# Reading the interface between a minibinder and a clostridial epimerase

The target is an aldose 1-epimerase family protein from Clostridia. Its binding site combines a region of loops and strands, rich in aromatic and charged residues, with a partly hydrophobic helical patch and neighboring loops.

Target sequence: MEFTIENNFLCVRVQSRGAELCSVVKKETGEEMLWQADPAVWNRHAPILFPYCGRLKGGAFTHNGVSYEGGQHGFARDMEHALVEQSGDSVTLCLEANVLTMEKFPFAFKLFSTFRLEGVTVHHDIRVENDGGEVMPFAFGYHPAFLCPFDAAHKAGDYVLRFDTPQTPTVIETGEDDGLVTGATRVYFESETDIPLHDGMFDHDSTCFSRLTAGSLSIVEKETGRRVSVGIEGYPYVLMWSAKGPVRYVCIEPWHGLPDARTASGIWEEKPDTVRLAPGESWSTGLAMTFAR

The 79-residue starting binder: VPRRRGMHGDGDDDYDNPDIIYDLEDVTMDIALRPLSRLLRAAARNGGRFTPNQRIYYRLLLRQMPEVAERERRRRRRR

Here is the predicted structure of the unmutated complex.
Amino acid sequence: MEFTIENNFLCVRVQSRGAELCSVVKKETGEEMLWQADPAVWNRHAPILFPYCGRLKGGAFTHNGVSYEGGQHGFARDMEHALVEQSGDSVTLCLEANVLTMEKFPFAFKLFSTFRLEGVTVHHDIRVENDGGEVMPFAFGYHPAFLCPFDAAHKAGDYVLRFDTPQTPTVIETGEDDGLVTGATRVYFESETDIPLHDGMFDHDSTCFSRLTAGSLSIVEKETGRRVSVGIEGYPYVLMWSAKGPVRYVCIEPWHGLPDARTASGIWEEKPDTVRLAPGESWSTGLAMTFAR
Amino acid sequence: VPRRRGMHGDGDDDYDNPDIIYDLEDVTMDIALRPLSRLLRAAARNGGRFTPNQRIYYRLLLRQMPEVAERERRRRRRR
């Protein structure tokens, strides 16, 4: 099922499967800003990642001595989220723990997604509730894909990814064969703001930044200043990614968590970089995506 | 299953896997009985007790899977 919300600036579509943002159209120009999920390239737009980001070691974890299998990025992106409420410029969806989620993740939860429009900004607000009787460790991430180039008159080399302040990011290395954190790191650059885009830059998979202090990371068209900006304040990790070959879209992925390390024990309660909710507690995060010009 | 599985690079293997069920309406009796059997075995290893979350899962199975609930009622009567 698909929901449309709009204000004077944006027309936005959200699908109930995965609570996935699937379209952002700028009303002034008619421009679509999100990747449209071409199945020949990558068949998603902007999934959310829950209850973990990336891959698990051995494709599984254990909890209370029981093994639970799980594929890349968890299950929330593939399940139906129920409509809670809708207005002209907002919609709230909820995935509540059920037999299918408990088979994969033995915790009782509610996961709320609220999409709300504010000027030229789409907010995707998240709230997680622990409705169970045990401490619930989990990770959460966003995975929005923005069309880049912004139009057919431009090419990847016309763009930079720009931090709003100078950064010295540490890259967390992941294995090309297994998608797991290797334990190796490198400094990406020192006291710089701009990452030039070019075709093929993602041929060796994504880049996971840590130790950021920036408030935003933007896709910026150099000649015009046109941009899409993502708020990244408070996120321990931000990834950039696209499919191999020519750049058709760019993902900017703020994450509360990492894939398993190659050295992971597989015991869920020992997984680092998790949010840990006591019974009855809630946790919130948000993504602000600004479509200037 | 392919061995080359970068964090993003192989795309989305699990989305198109027909053996993975994401909708409750597609759950068969055979599929629903596996988690019930696992819960009952786990309780047997724990002095007949569920953990709080196992109890929630057991109740969800009975509420959401009527055929499982009927089979579980028959099993409890035989005890």

All structures here, and all gains, losses and ties, are computed estimates rather than measurements. Each variant is compared with its parent, the best design so far, and replacements are always in the binder.

## 1. Position 11

Would you expect G to A at position 11, a loop residue with no stable target contact, to loosen the binder's hold?

No, the predicted hold is about the same. A11 only grazes target V41, probably too lightly to matter. The parent stays.

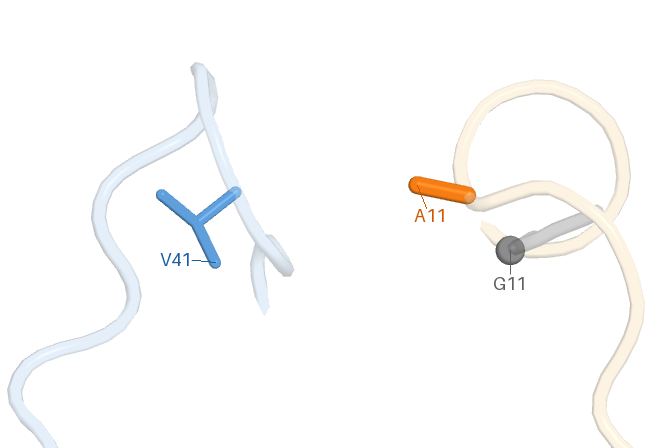
G to A at position 11 beside target V41, with the old side chain gray, the new one orange and the target blue. Throughout, dashed lines are the polar contacts of just the one model drawn; a bond that most other predictions lack is treated as absent in the text.

## 2. Positions 38 and 61

Binder R38 forms a salt bridge with target E103, and binder L61 rests on target V99. With R to E at position 38 and L to M at position 61, is binding better or worse?

Neither; predicted binding is about equal, and the parent stays. E38 loses the bridge, while M61 still covers V99, joined by binder M65. The bridge seems dispensable, and methionine a fair hydrophobic substitute.

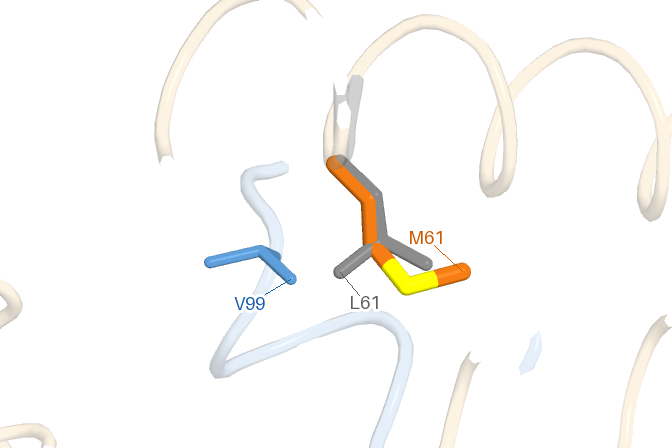
L to M at position 61, with target V99.

## 3. Positions 52 and 53

Binder P52 lies against target G133, and binder N53 hydrogen-bonds to the target backbone at P106 and G133. Rank P to R at position 52 plus N to Q at position 53 against the parent: which binds more strongly?

The parent is predicted to, and is kept. R52 still meets G133, but Q53 loses the P106 bond. Its longer amide may fit this loop less well, though losing the proline could also contribute.

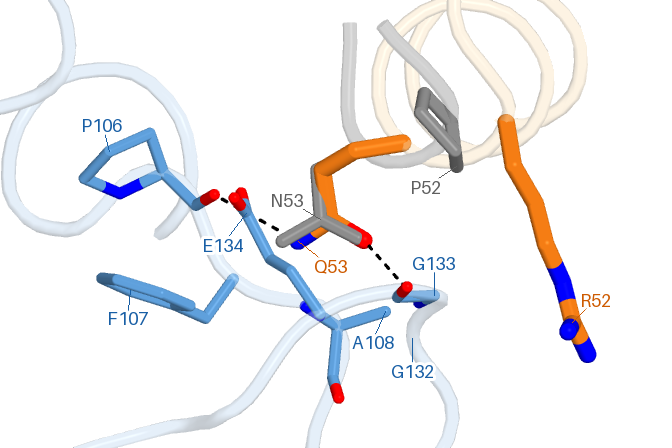
P to R at position 52 and N to Q at position 53, with target P106, G133 and E134.

## 4. Position 10

Binder D10 has no lasting target contact. Is D to W at position 10 an improvement over the parent?

No, it is predicted to be on par, and is not kept. W10 merely brushes target W42, so its large ring probably buries little surface.

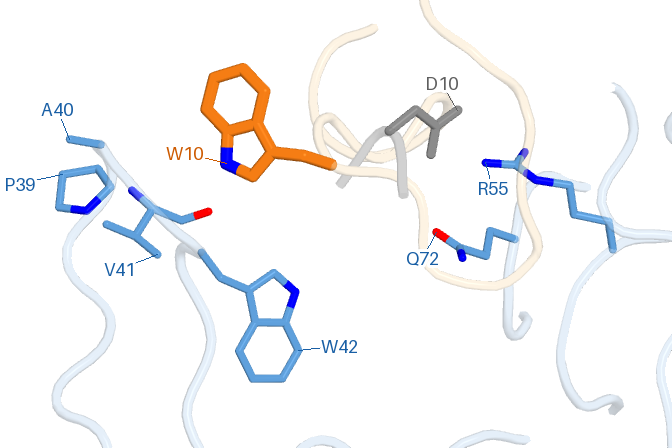
D to W at position 10, with target W42, R55 and Q72.

## 5. Positions 14 and 52

Binder D14 hydrogen-bonds to the backbone of target G71, and binder P52 touches target G133. Would you expect D to P at position 14 with P to Y at position 52 to loosen the hold?

Yes, the modelled hold loosens, and the parent stays. P14 trades the bond for contact with target D78, and Y52 covers target G132 and G133. Binder D12 loses its salt bridge to target R77. Proline may suit the start of the binder's second helix better than tyrosine, but neither replacement is tested alone.

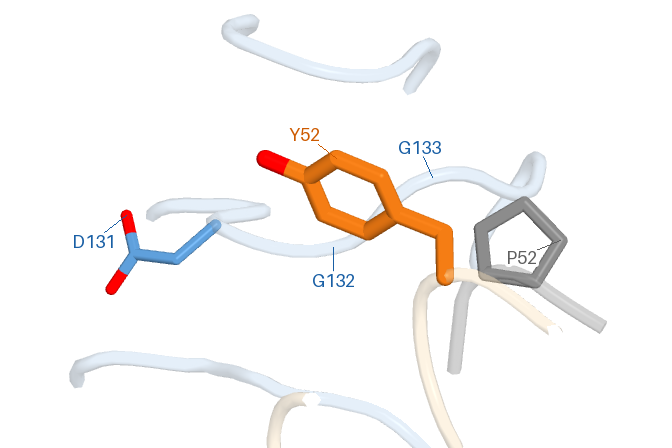
P to Y at position 52, with target D131, G132 and G133.

## 6. Positions 7 and 15

Binder M7 nestles among target T174, G179, L239, W255 and P259, while binder Y15 skims target N43, R44 and D78. Do M to I at position 7 and Y to R at position 15 leave binding better or worse?

Better, by prediction, and this becomes the parent. I7 keeps the backbone bonds to target Q72 and D205 while touching fewer residues. R15 bonds to the backbone of N43, despite lying near the like-charged R44. Binder H8 gains a hydrogen bond to D205, and binder D13 a salt bridge to R44. These polar links may explain the gain, which cannot be assigned to either replacement.

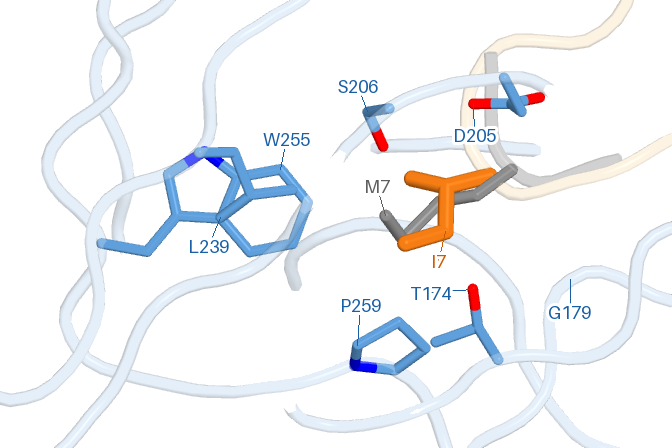
M to I at position 7, with target T174, G179, L239, W255 and P259.

## 7. Positions 14 and 64

Binder D14 still bonds to target G71, and binder Q64 leans on target V99. Which binds more strongly, the parent or a variant with D to P at position 14 and Q to K at position 64?

The variant appears stronger in the model and becomes the parent. P14 lightly touches target R44, R77 and D78, K64 stays on V99, and binder R4 gains a salt bridge to target E176. Proline may stiffen the loop usefully, but it also appears in losing variant 5, and the contacts do not settle the cause.

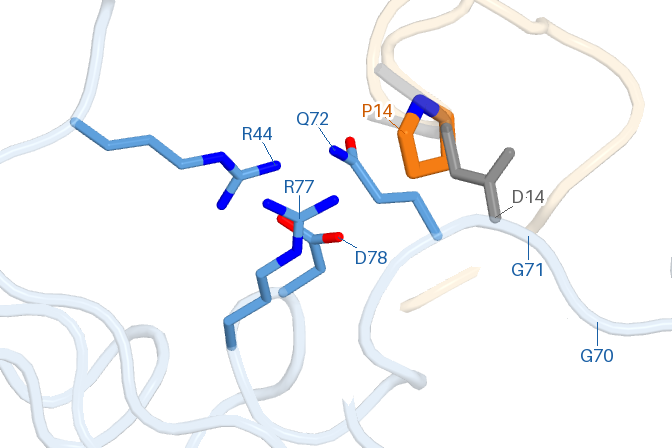
D to P at position 14, with target R44, G71, R77 and D78.

## 8. Position 57

In the second helix, binder Y57 lies across target V99, M102 and E103. Is Y to Q at position 57 an improvement?

No, it is a large predicted step backward, and the parent stays. Q57 keeps M102 and bonds to the backbone of target P106, but leaves V99 and E103. Binder T51, P52 and N53 each lose a contact too. The broad aromatic ring probably seats this helix in a way glutamine cannot.

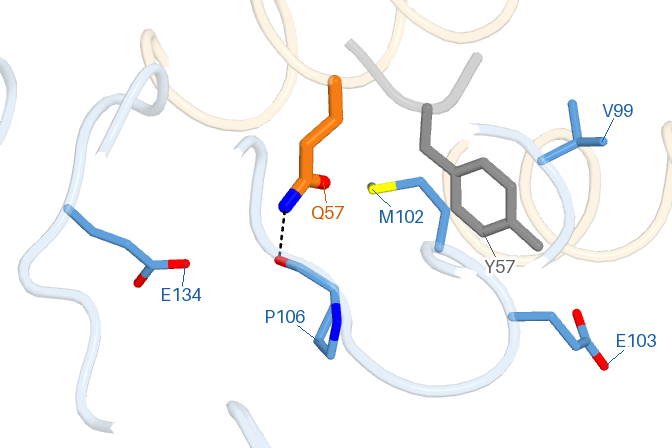
Y to Q at position 57, with target V99, M102, E103 and P106.

## 9. Position 32

Binder A32, in the first helix, has no regular partner on the target. Would you expect A to L at position 32 to loosen the hold?

No, it tightens the predicted hold and is carried forward. L32 reaches target V99, probably burying hydrophobic surface that alanine is too short to cover.

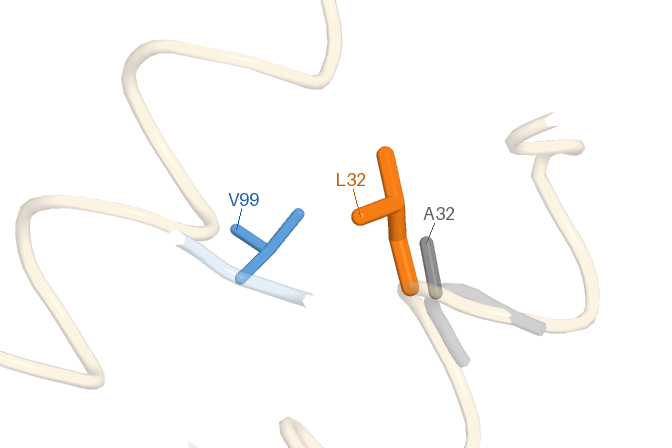
A to L at position 32, with target V99.

## 10. Positions 27 and 61

Binder V27 touches target L100, and binder L61 touches target V99. Is binding better or worse with V to P at position 27 and L to E at position 61?

Far worse, as computed, so the parent stays. The variant cannot be placed reliably on the target, leaving its contacts unknown. A charge against V99 would plausibly be costly where methionine is tolerated, and proline might also distort the loop.

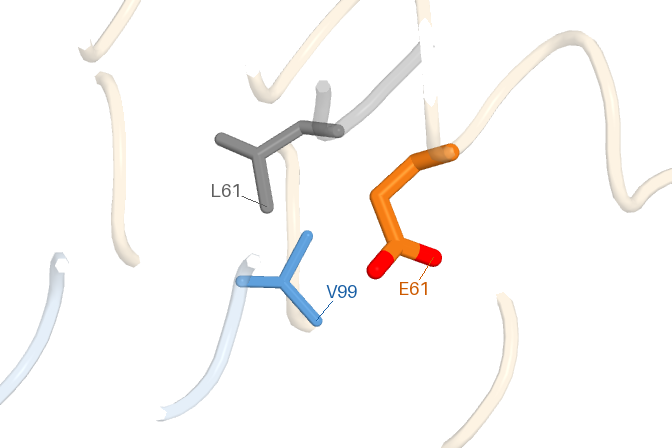
L to E at position 61 beside target V99, with the variant laid onto the parent's pose.

## 11. Positions 22 and 53

Binder Y22 rests on target D78 and M79, while binder N53 bonds to target P106, G133 and E134. Rank Y to Q at position 22 plus N to Y at position 53 against the parent: which binds more strongly?

The parent, by a wide predicted margin, so it remains. Q22 loses M79, and Y53 touches P106 without any of asparagine's hydrogen bonds. As in variant 3, a compact amide seems to suit position 53, though either replacement could be responsible.

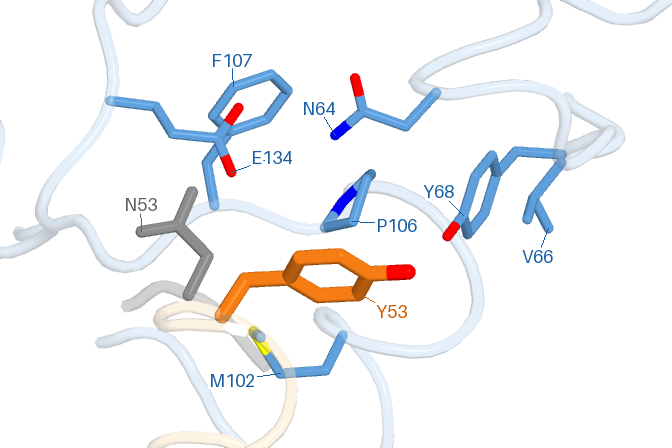
N to Y at position 53, with target P106, F107 and E134.

## 12. Positions 4 and 5

Binder R4 grazes target D177, and binder R5 pairs backbone to backbone with target D178 and G179. Is R to K at both positions 4 and 5 an improvement?

No, it is on par in the predictions, and the parent stays. K4 still grazes D177, while the K5 backbone bonds to target R55 and G179. Main-chain bonding probably makes side-chain identity less important here.

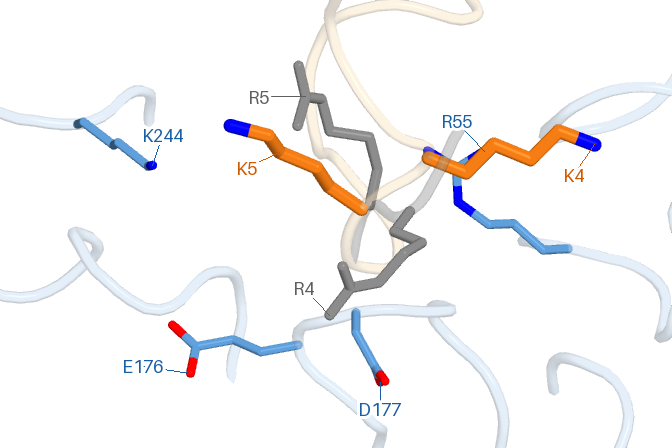
R to K at positions 4 and 5, with target R55, E176, D177 and K244.

## 13. Positions 23 and 57

Binder D23 forms a salt bridge with target R17 near target E80, and binder Y57 sits on target M102. Would you expect D to Y at position 23 with Y to V at position 57 to loosen the hold?

Yes, the predicted hold loosens greatly, and the parent stays. Y23 meets E80 but gives up the bridge, while V57 touches target M102 and P106. Losing the ring at 57 is a likely cost, given variant 8, and the missing charge pair may add to it.

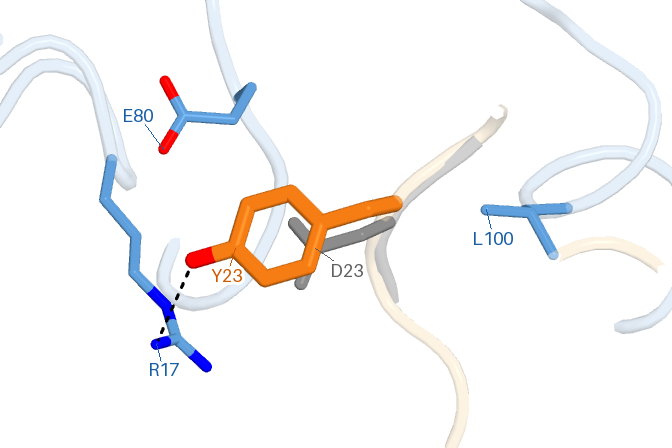
D to Y at position 23, with target R17, E80 and L100.

## 14. Positions 24 and 56

Binder L24 lies against target N98 and L100, and binder I56 against target A108. Do L to P at position 24 and I to L at position 56 leave binding better or worse?

Much worse in the model, and neither is kept. P24 hardly reaches L100, L56 only skims A108, and binder D23 loses its bridge to target R17. Hydrophobic shape seems to matter, although the two effects cannot be separated.

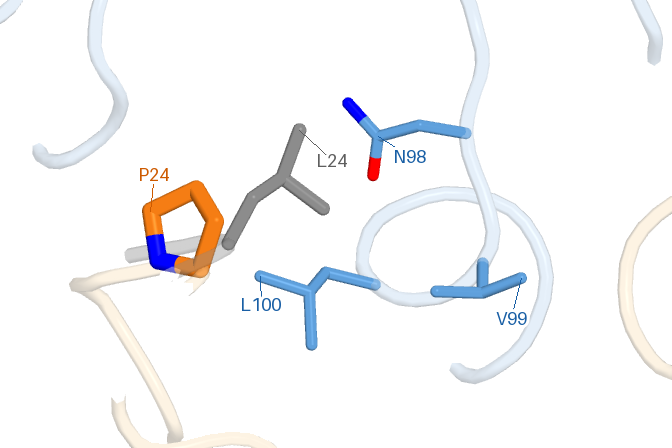
L to P at position 24, with target N98, V99 and L100.

## 15. Positions 5 and 20

Binder R5 bonds through its backbone to target D178 and G179, and binder I20 brushes target K104. Which binds more strongly, the parent or R to S at position 5 with I to V at position 20?

Neither; the predictions look equivalent, and the parent stays. S5 bonds to target R55 and keeps backbone pairing, now with target D177 and G179, while V20 still brushes K104. Neither longer side chain appears necessary.

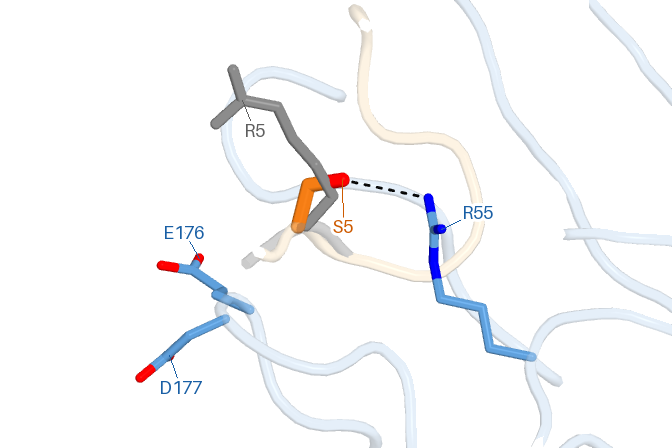
R to S at position 5, with target R55, E176 and D177.

## 16. Positions 10 and 35

Neither binder D10, in the loop, nor P35, in the first helix, touches the target consistently. Is D to E at position 10 with P to S at position 35 an improvement?

Yes, a predicted improvement, and both are kept. The E10 backbone bonds to target R55, and S35 hydrogen-bonds to target E103. Either bond may help, as might freeing the helix from proline.

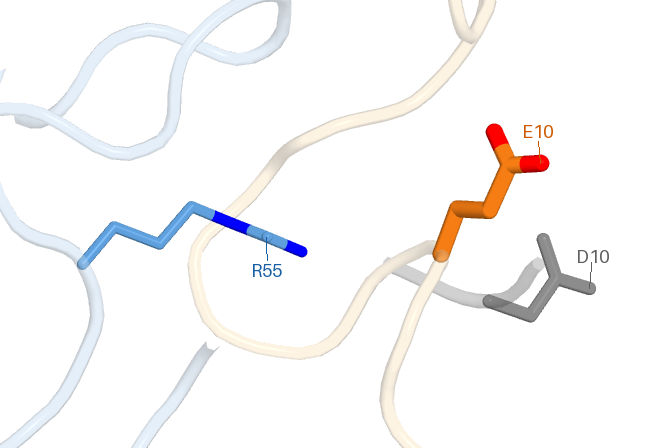
D to E at position 10, with target R55.

## What the target asks of a binder

Variant 16 is the best design, predicted to bind far better than the start. It carries I7, E10, P14, R15, L32, S35 and K64.

Final sequence: VPRRRGIHGEGDDPRDNPDIIYDLEDVTMDILLRSLSRLLRAAARNGGRFTPNQRIYYRLLLRKMPEVAERERRRRRRR

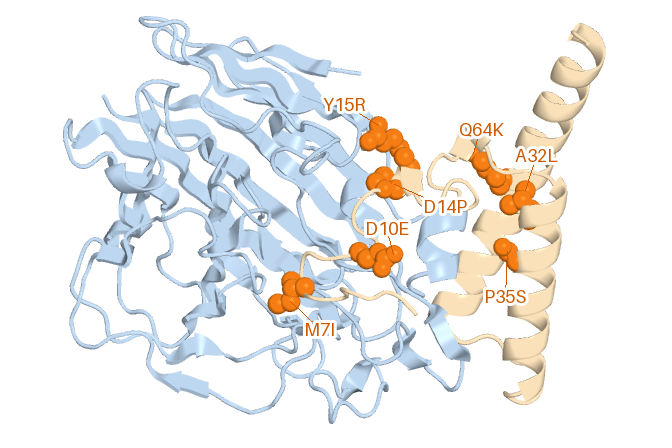
The final complex, with the target pale blue, the binder pale orange and side chains that differ from the start as orange spheres.

The predictions favor hydrophobic cover over target V99 and L100, supplied by binder I21, L24, V27, L32 and L61, together with an aromatic ring at binder position 57. L32 and Y57 have the clearest support, since single replacements isolate them.

Paired replacements suggest keeping the binder's compact amide at 53, proline at 52, isoleucine at 56, tyrosine at 22 and acid at 23, with a small hydrogen-bonding residue at 35. Binder I7 fits against target T174, W255 and P259. Binder H8 bonds to target H143, D205, S206 and E253, and binder D12 pairs with target R44 and R77, though neither H8 nor D12 is ever replaced.

Binder positions 4, 5, 11, 20 and 38 appear tolerant of the changes tried. The predictions argue against removing the ring at 57 and, less directly, against bulk at 52 or 53, a negative charge at 61, and proline at 24 or 27.